# Editing a nanobody against hemoglobin-like protein HbO

The target is hemoglobin-like protein HbO from Photobacterium aphoticum.

Target sequence: MQPDFSDISSVIHRDIPAFAPGEQLLQEMGGEQGIATLVEGFYHAMDTLPEAQKIRLLYDEDLTDAKAKLAMFLQAWMAGQTPSSTHTPPEDWTHLTFGMAEKQAWLACMQKALDVQGLDSLFVRYLMVQFTLLAETCRNQP

Starting nanobody, numbered sequentially along the chain: QVQLQESGGGLVQPGGSLRLSCAASGTIANILAMGWYRQAPGKERELVASITNKGSKLYAESVEGRFTISRDNVKNTLYLQMNSLKPEDTAMYYCRDIFGPSWGQGTQVTVSS

This is the structural model for those sequences.
Amino acid sequence: MQPDFSDISSVIHRDIPAFAPGEQLLQEMGGEQGIATLVEGFYHAMDTLPEAQKIRLLYDEDLTDAKAKLAMFLQAWMAGQTPSSTHTPPEDWTHLTFGMAEKQAWLACMQKALDVQGLDSLFVRYLMVQFTLLAETCRNQP
Amino acid sequence: QVQLQESGGGLVQPGGSLRLSCAASGTIANILAMGWYRQAPGKERELVASITNKGSKLYAESVEGRFTISRDNVKNTLYLQMNSLKPEDTAMYYCRDIFGPSWGQGTQVTVSS
């Protein structure tokens, strides 16, 4: 049967227009500076949101490398390039314990960061669908 | 750059079934997420179903329980099994590397009595 539609994954998949990576998508995001702001806001939320306390412990105290990896992935993807293994998300698939709770916390941090950037609401919904798919590629636990 | 080609569309009566295929010109094993999108006349394109490289699947509310996405990394092919088709499923259907930059030509699905 259909899952609980209050689940963030279910809600994100409702009739949201598809955007395409490239110049227009980058402009909607605010360019490379908009991406940098998002990455900083994301990791700030990870340090401050109660529901993110567990996932924060999966990262080193110094977030410099994690921020760079996420920024590089987002820059390549939004510019219309196919992300490569050198631009992978910061969650390392071989040594991270990343289950459903971690996925949900990760997405909560991303939603918080996006909410403060003043982006178009349909664009934010599109991005959250993409980030849900991205986080799911990292999930290695129930 | 892997190229994708959709096929399997057609005309079908309400309640019928179709299976769409998306043939890739190369390996799809490393593509993080692939998906099917559709565009009905006068509407924006929308995501219908997605599948990750680990096999996790997500569906639009309008098709859940009726459509099944799958991928075959040996044949480098993505599938969409569409059951219990309704007139509202009438659209051009596209497969895609979800993080990729471009759209193909698509395959038309028409559900009409």

Every structure here, and every gain, loss or tie, is computed rather than measured.

## Round 1: L32W and F99W

The binder's Leu32, in CDR1, rests on the target's Phe73, while Phe99, in CDR3, contacts the target's Trp77, Pro83, Gln130 and Leu134. With both changed to tryptophan, the predicted consequence for complex formation is a large loss. No reliable pose emerges. Either larger ring could be crowding the interface.

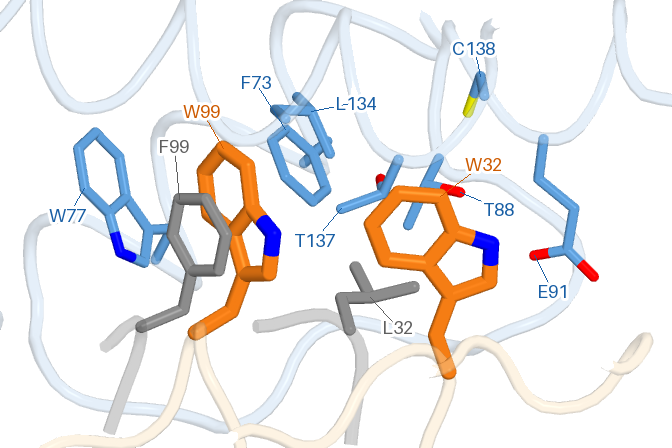
L32W and F99W near the target's Phe73, Trp77 and Leu134, with old side chains gray, new ones orange and target residues blue. Each close-up shows one of several predicted models, with close polar atoms joined by dashes; only those that persist from model to model count as bonds in the text.

## Round 2: F99W

The same Phe99, beside the target's Trp77, now changes alone. F99W is predicted to improve binding and enters the working design. In a shifted pose, tryptophan reaches the target's Phe73, Leu133 and Thr137 and hydrogen-bonds to Gln130. The broader ring seems to suit this largely hydrophobic patch, which implicates L32W in the previous loss.

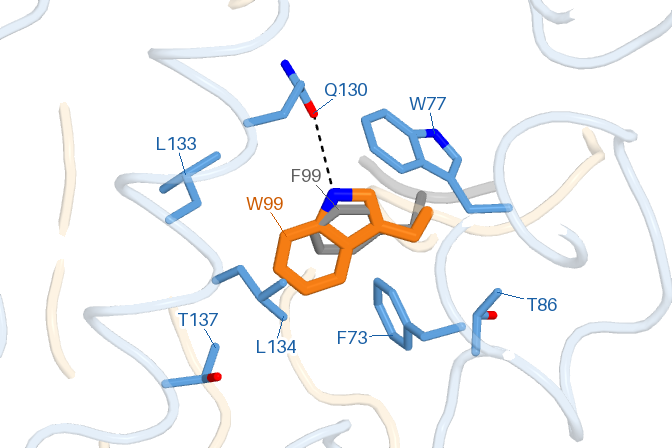
F99W with the target's Phe73, Trp77, Gln130 and Leu133.

## Round 3: L58Q and D97G

The binder's Leu58, in CDR2, touches the target's Ser10, Val11, Ile12 and Leu133, while CDR3's Asp97 has no steady partner. Carrying both edits, the binder is predicted to be impaired relative to the working design. The pose moves, Gln58 meets the target's Ile8 and Glu136, and framework contacts with the target's Pro17 and Ala18 disappear. Lost hydrophobic packing or a looser CDR3 could be responsible.

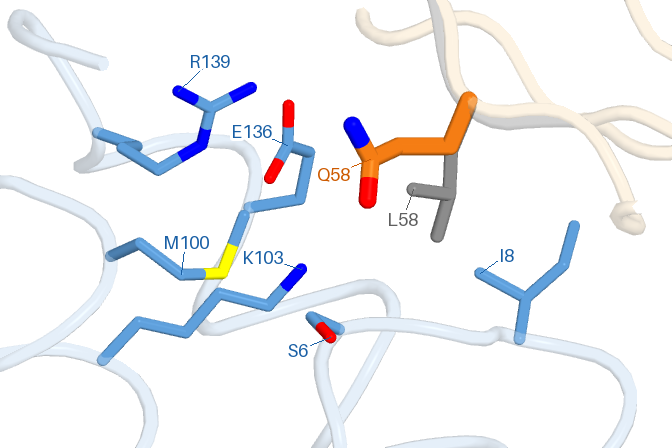
L58Q near the target's Ile8 and Glu136, with the old binder overlaid on the new pose.

## Round 4: T52I

The binder's Thr52, in CDR2, lies against the target's Thr137. The T52I variant is predicted to bind much worse, and finds no dependable placement. Isoleucine is larger and lacks the hydroxyl, perhaps a poor match for this close, partly polar spot.

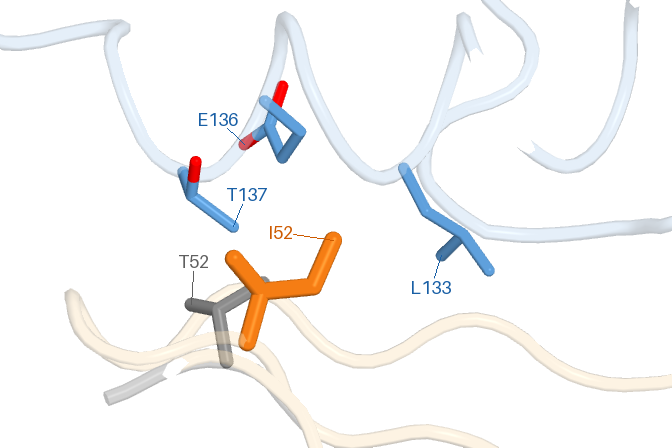
T52I overlaid on the earlier pose, near the target's Glu136 and Thr137.

## Round 5: S50R and L58Y

Both CDR2 residues touch the target's Leu133, and Leu58 also covers the target's Ser10 to Ile12. The computed effect of the pair is a large loss, with no credible complex. Added bulk or a buried charge beside that leucine may explain it, though the edits cannot be separated.

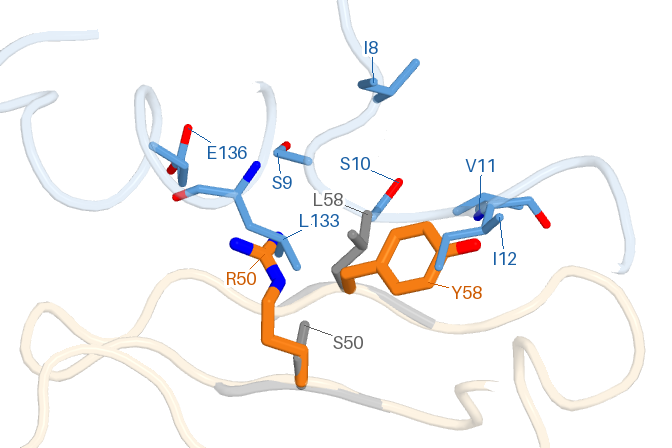
S50R and L58Y overlaid on the earlier pose, near the target's Ile12 and Leu133.

## Round 6: L32V

In the working design, Leu32 contacts the target's Phe73, His87, Thr88 and Pro89. L32V is expected to impair binding severely, and the model cannot settle on a pose. Valine may be too short where tryptophan seemed too large.

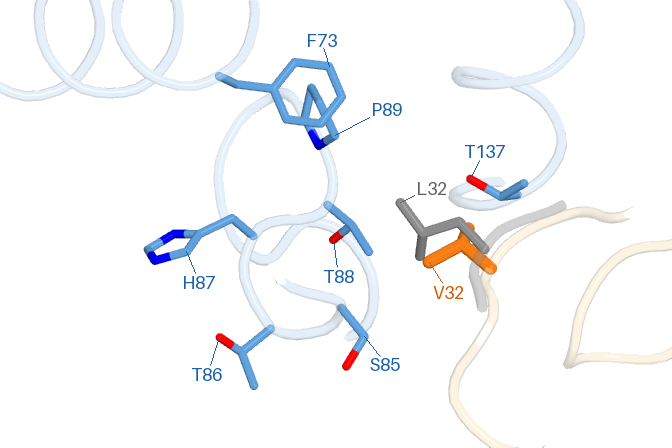
L32V with the target's Phe73, His87 and Pro89.

## Round 7: I98N and P101A

In CDR3, Ile98 only grazes the target's Gln130 and Leu133, and Pro101 sits on the target's Gly80. With these edits, the binder is predicted to improve, and both are kept. Asn98 hydrogen-bonds to the target's Gln130, Ala101 makes only light contact, and the binder's Gln1 bonds to the target's Thr82. An amide may serve better than an underused hydrophobic group, but removing proline could also help the loop settle.

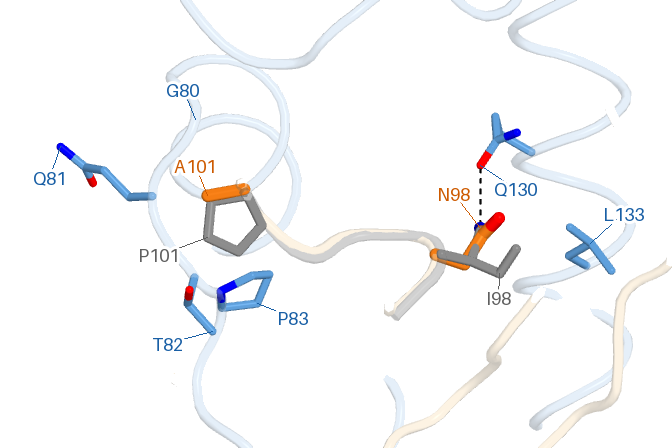
I98N and P101A with the target's Gly80, Thr82 and Gln130.

## Round 8: K54L

The binder's Lys54, in CDR2, hydrogen-bonds to the backbone of the target's Thr137. The K54L variant is expected to bind far worse, and yields no trustworthy pose. Leucine's side chain cannot donate a hydrogen bond, so a polar anchor is probably lost.

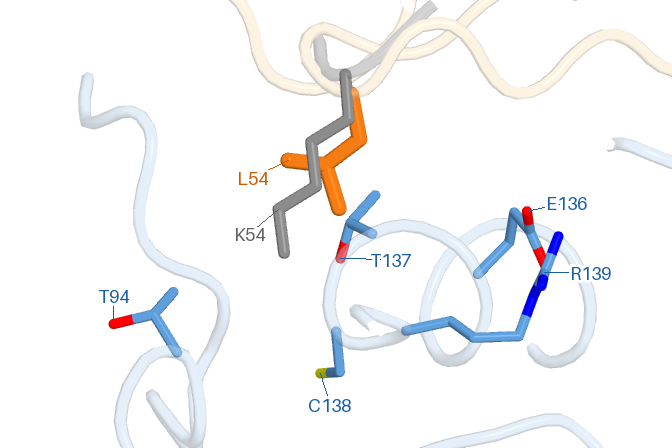
K54L overlaid on the earlier pose, near the target's Thr137 and Arg139.

## Round 9: W99F

The binder's Trp99 contacts the target's Phe73, Trp77, Leu133 and Leu134 and hydrogen-bonds to Gln130. Restoring phenylalanine brings a predicted gain, and the edit stays. The ring touches the target's Phe73, Trp77, Thr86 and Gln130, while the framework's Leu47 gains a backbone hydrogen bond with the target's Ile16. The pose and neighboring residues have changed since round 2, so the preferred ring probably depends on context.

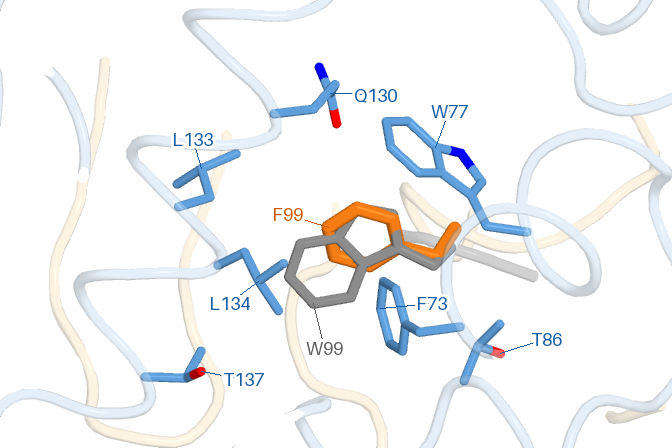
W99F with the target's Phe73, Trp77, Thr86 and Gln130.

## Round 10: N30H

The binder's Asn30, in CDR1, touches and hydrogen-bonds to the target's His87. N30H makes little difference to predicted binding, so asparagine remains. Histidine keeps the contact without the bond, suggesting that the bond is dispensable or that ring packing compensates.

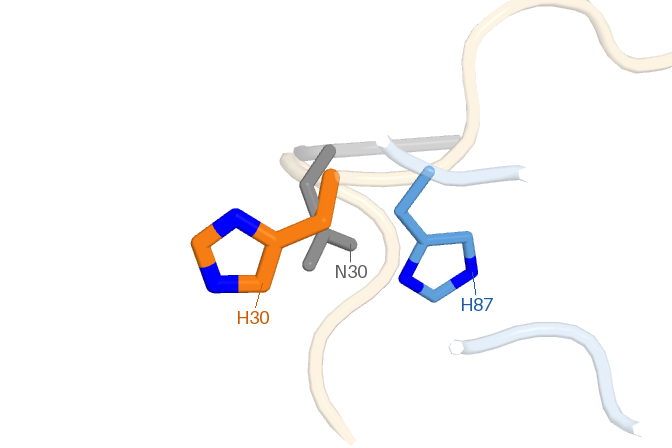
N30H beside the target's His87.

## Round 11: F99I

The binder's Phe99 sits among the target's Phe73, Trp77, Thr86 and Gln130. Carrying F99I, the binder is predicted to be greatly impaired, with no convincing pose. Hydrophobicity alone seems insufficient: a branched chain cannot offer the flat face that phenylalanine and tryptophan share.

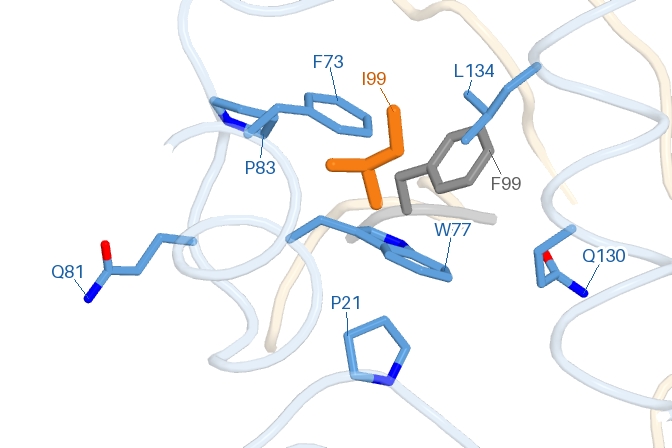
F99I with the target's Phe73, Trp77 and Leu134.

## Round 12: S56T

The binder's Ser56, in CDR2, touches and hydrogen-bonds to the target's Glu136. The S56T variant is predicted to bind about as well, and is not adopted. Threonine preserves both interactions, so there appears to be room for its extra methyl but little benefit.

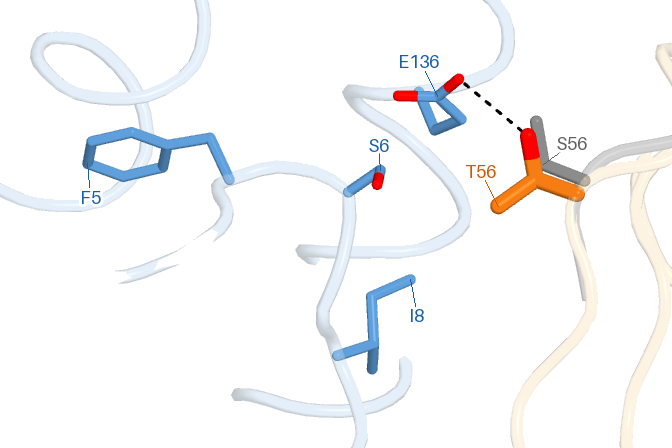
S56T near the target's Ile8 and Glu136.

## Round 13: D97W

The binder's Asp97 just brushes the target's His87. For D97W, the computed result is a large loss. Tryptophan reaches the target's Pro83, but the binder's Ala33 and Phe99 lose the target's Leu133 and Thr86, respectively. Aspartate may help shape CDR3 despite making so little contact.

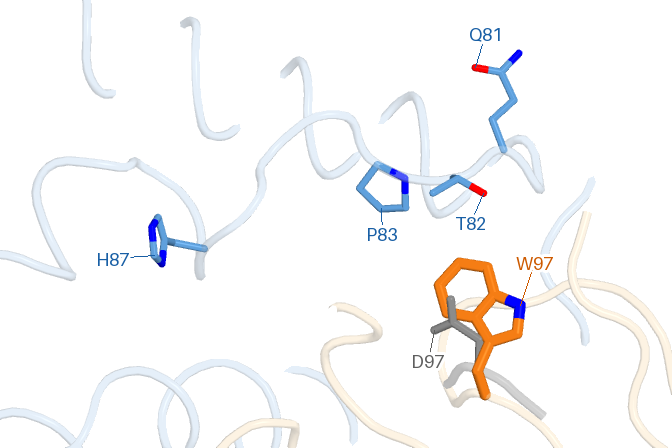
D97W with the target's Pro83 and His87.

## Round 14: S56A and Y59N

The binder's Ser56 bonds to the target's Glu136, and nearby Tyr59 makes backbone hydrogen bonds with the target's Ser10 and Ile12. Together the edits are predicted to improve binding, and both join the working design. Ala56 still touches the glutamate, while Asn59 has only faint contact with the isoleucine. Hydrogen bonds are lost, so the contacts do not explain the gain.

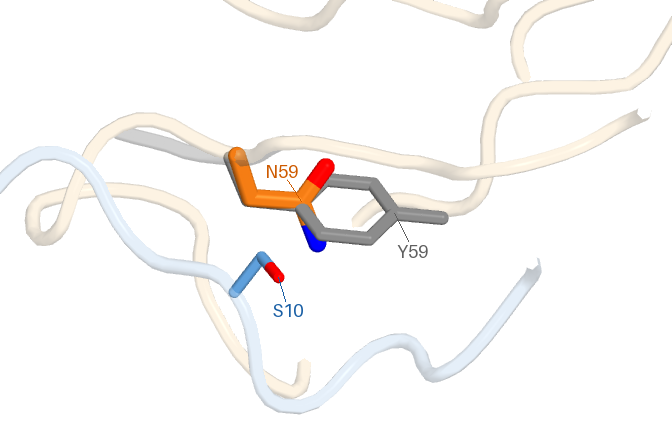
Y59N near the target's Ser10.

## Round 15: L32F and G55T

The binder's Leu32 nestles against the target's Phe73, His87 and Pro89, while CDR2's Gly55 has no steady contact. With both edits, predicted binding is much weaker. The binder relocates: Phe32 meets the target's Glu40, Gly41 and His44, and Thr55 bonds to the target's Thr37. The ring may not fit leucine's site, or the loop may need glycine's flexibility.

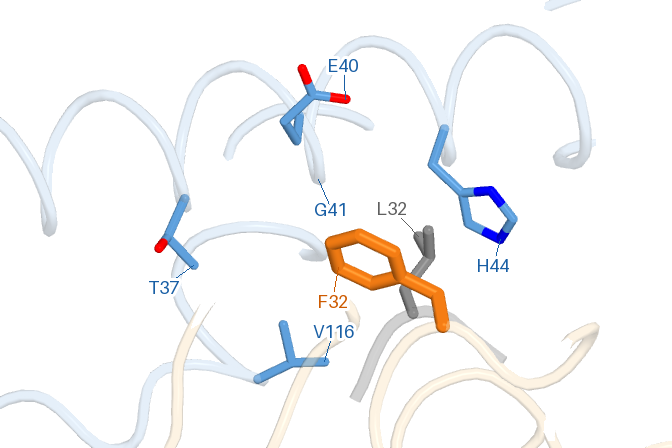
L32F near the target's Glu40, Gly41 and His44, with the old binder overlaid on the new pose.

## Round 16: A56E and L58N

The binder's Ala56 touches the target's Glu136, and Leu58 spans the target's Ile12 and Leu133. The double variant is expected to bind far worse, and no reliable complex forms. Repulsion between glutamates and lost hydrophobic packing are both plausible causes.

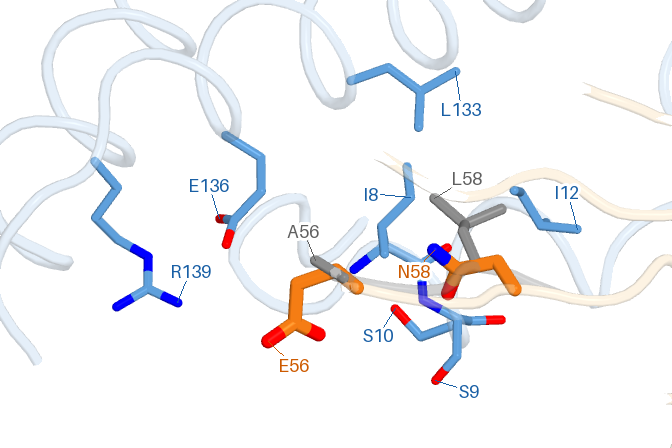
A56E and L58N with the target's Ile12, Leu133 and Glu136.

## What this target wants

The best design comes from round 14 and carries S56A, Y59N, I98N and P101A. It is predicted to bind far better than the start, with a confidently modelled interface.

Final sequence: QVQLQESGGGLVQPGGSLRLSCAASGTIANILAMGWYRQAPGKERELVASITNKGAKLNAESVEGRFTISRDNVKNTLYLQMNSLKPEDTAMYYCRDNFGASWGQGTQVTVSS

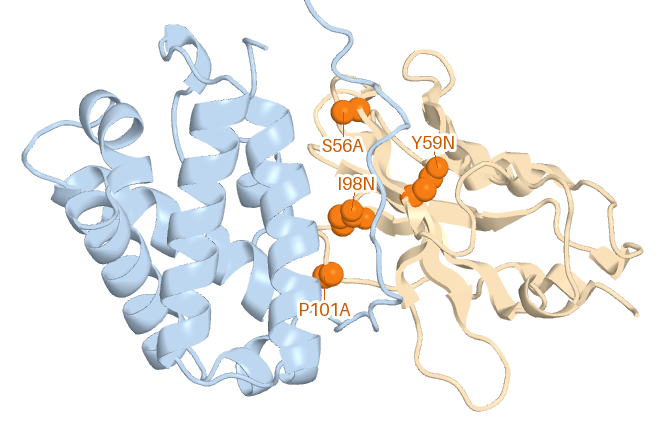
The final complex, with the target pale blue, the binder pale orange and side chains that differ from the start as orange spheres.

The predictions favor an aromatic ring at binder position 99, against the target's Phe73 and Trp77, with phenylalanine preferred in the later design. They favor leucine at 32, beside the target's Phe73 and His87. In CDR2, they support Thr52 and Lys54 at the target's Thr137, and a small, uncharged residue at 56 facing its Glu136. Ser50 and Leu58, on the target's Leu133, seem worth keeping, although neither was changed alone. The framework contributes too, through backbone bonds from Arg45 and Leu47 to the target's Ala18 and Ile16.

Asn98 with Ala101, and Ala56 with Asn59, are supported only as pairs. The predictions discourage resizing residue 32, placing branched hydrocarbon side chains at 52, 54 or 99, adding bulk at 97 and, more tentatively, setting a negative charge against the target's Glu136.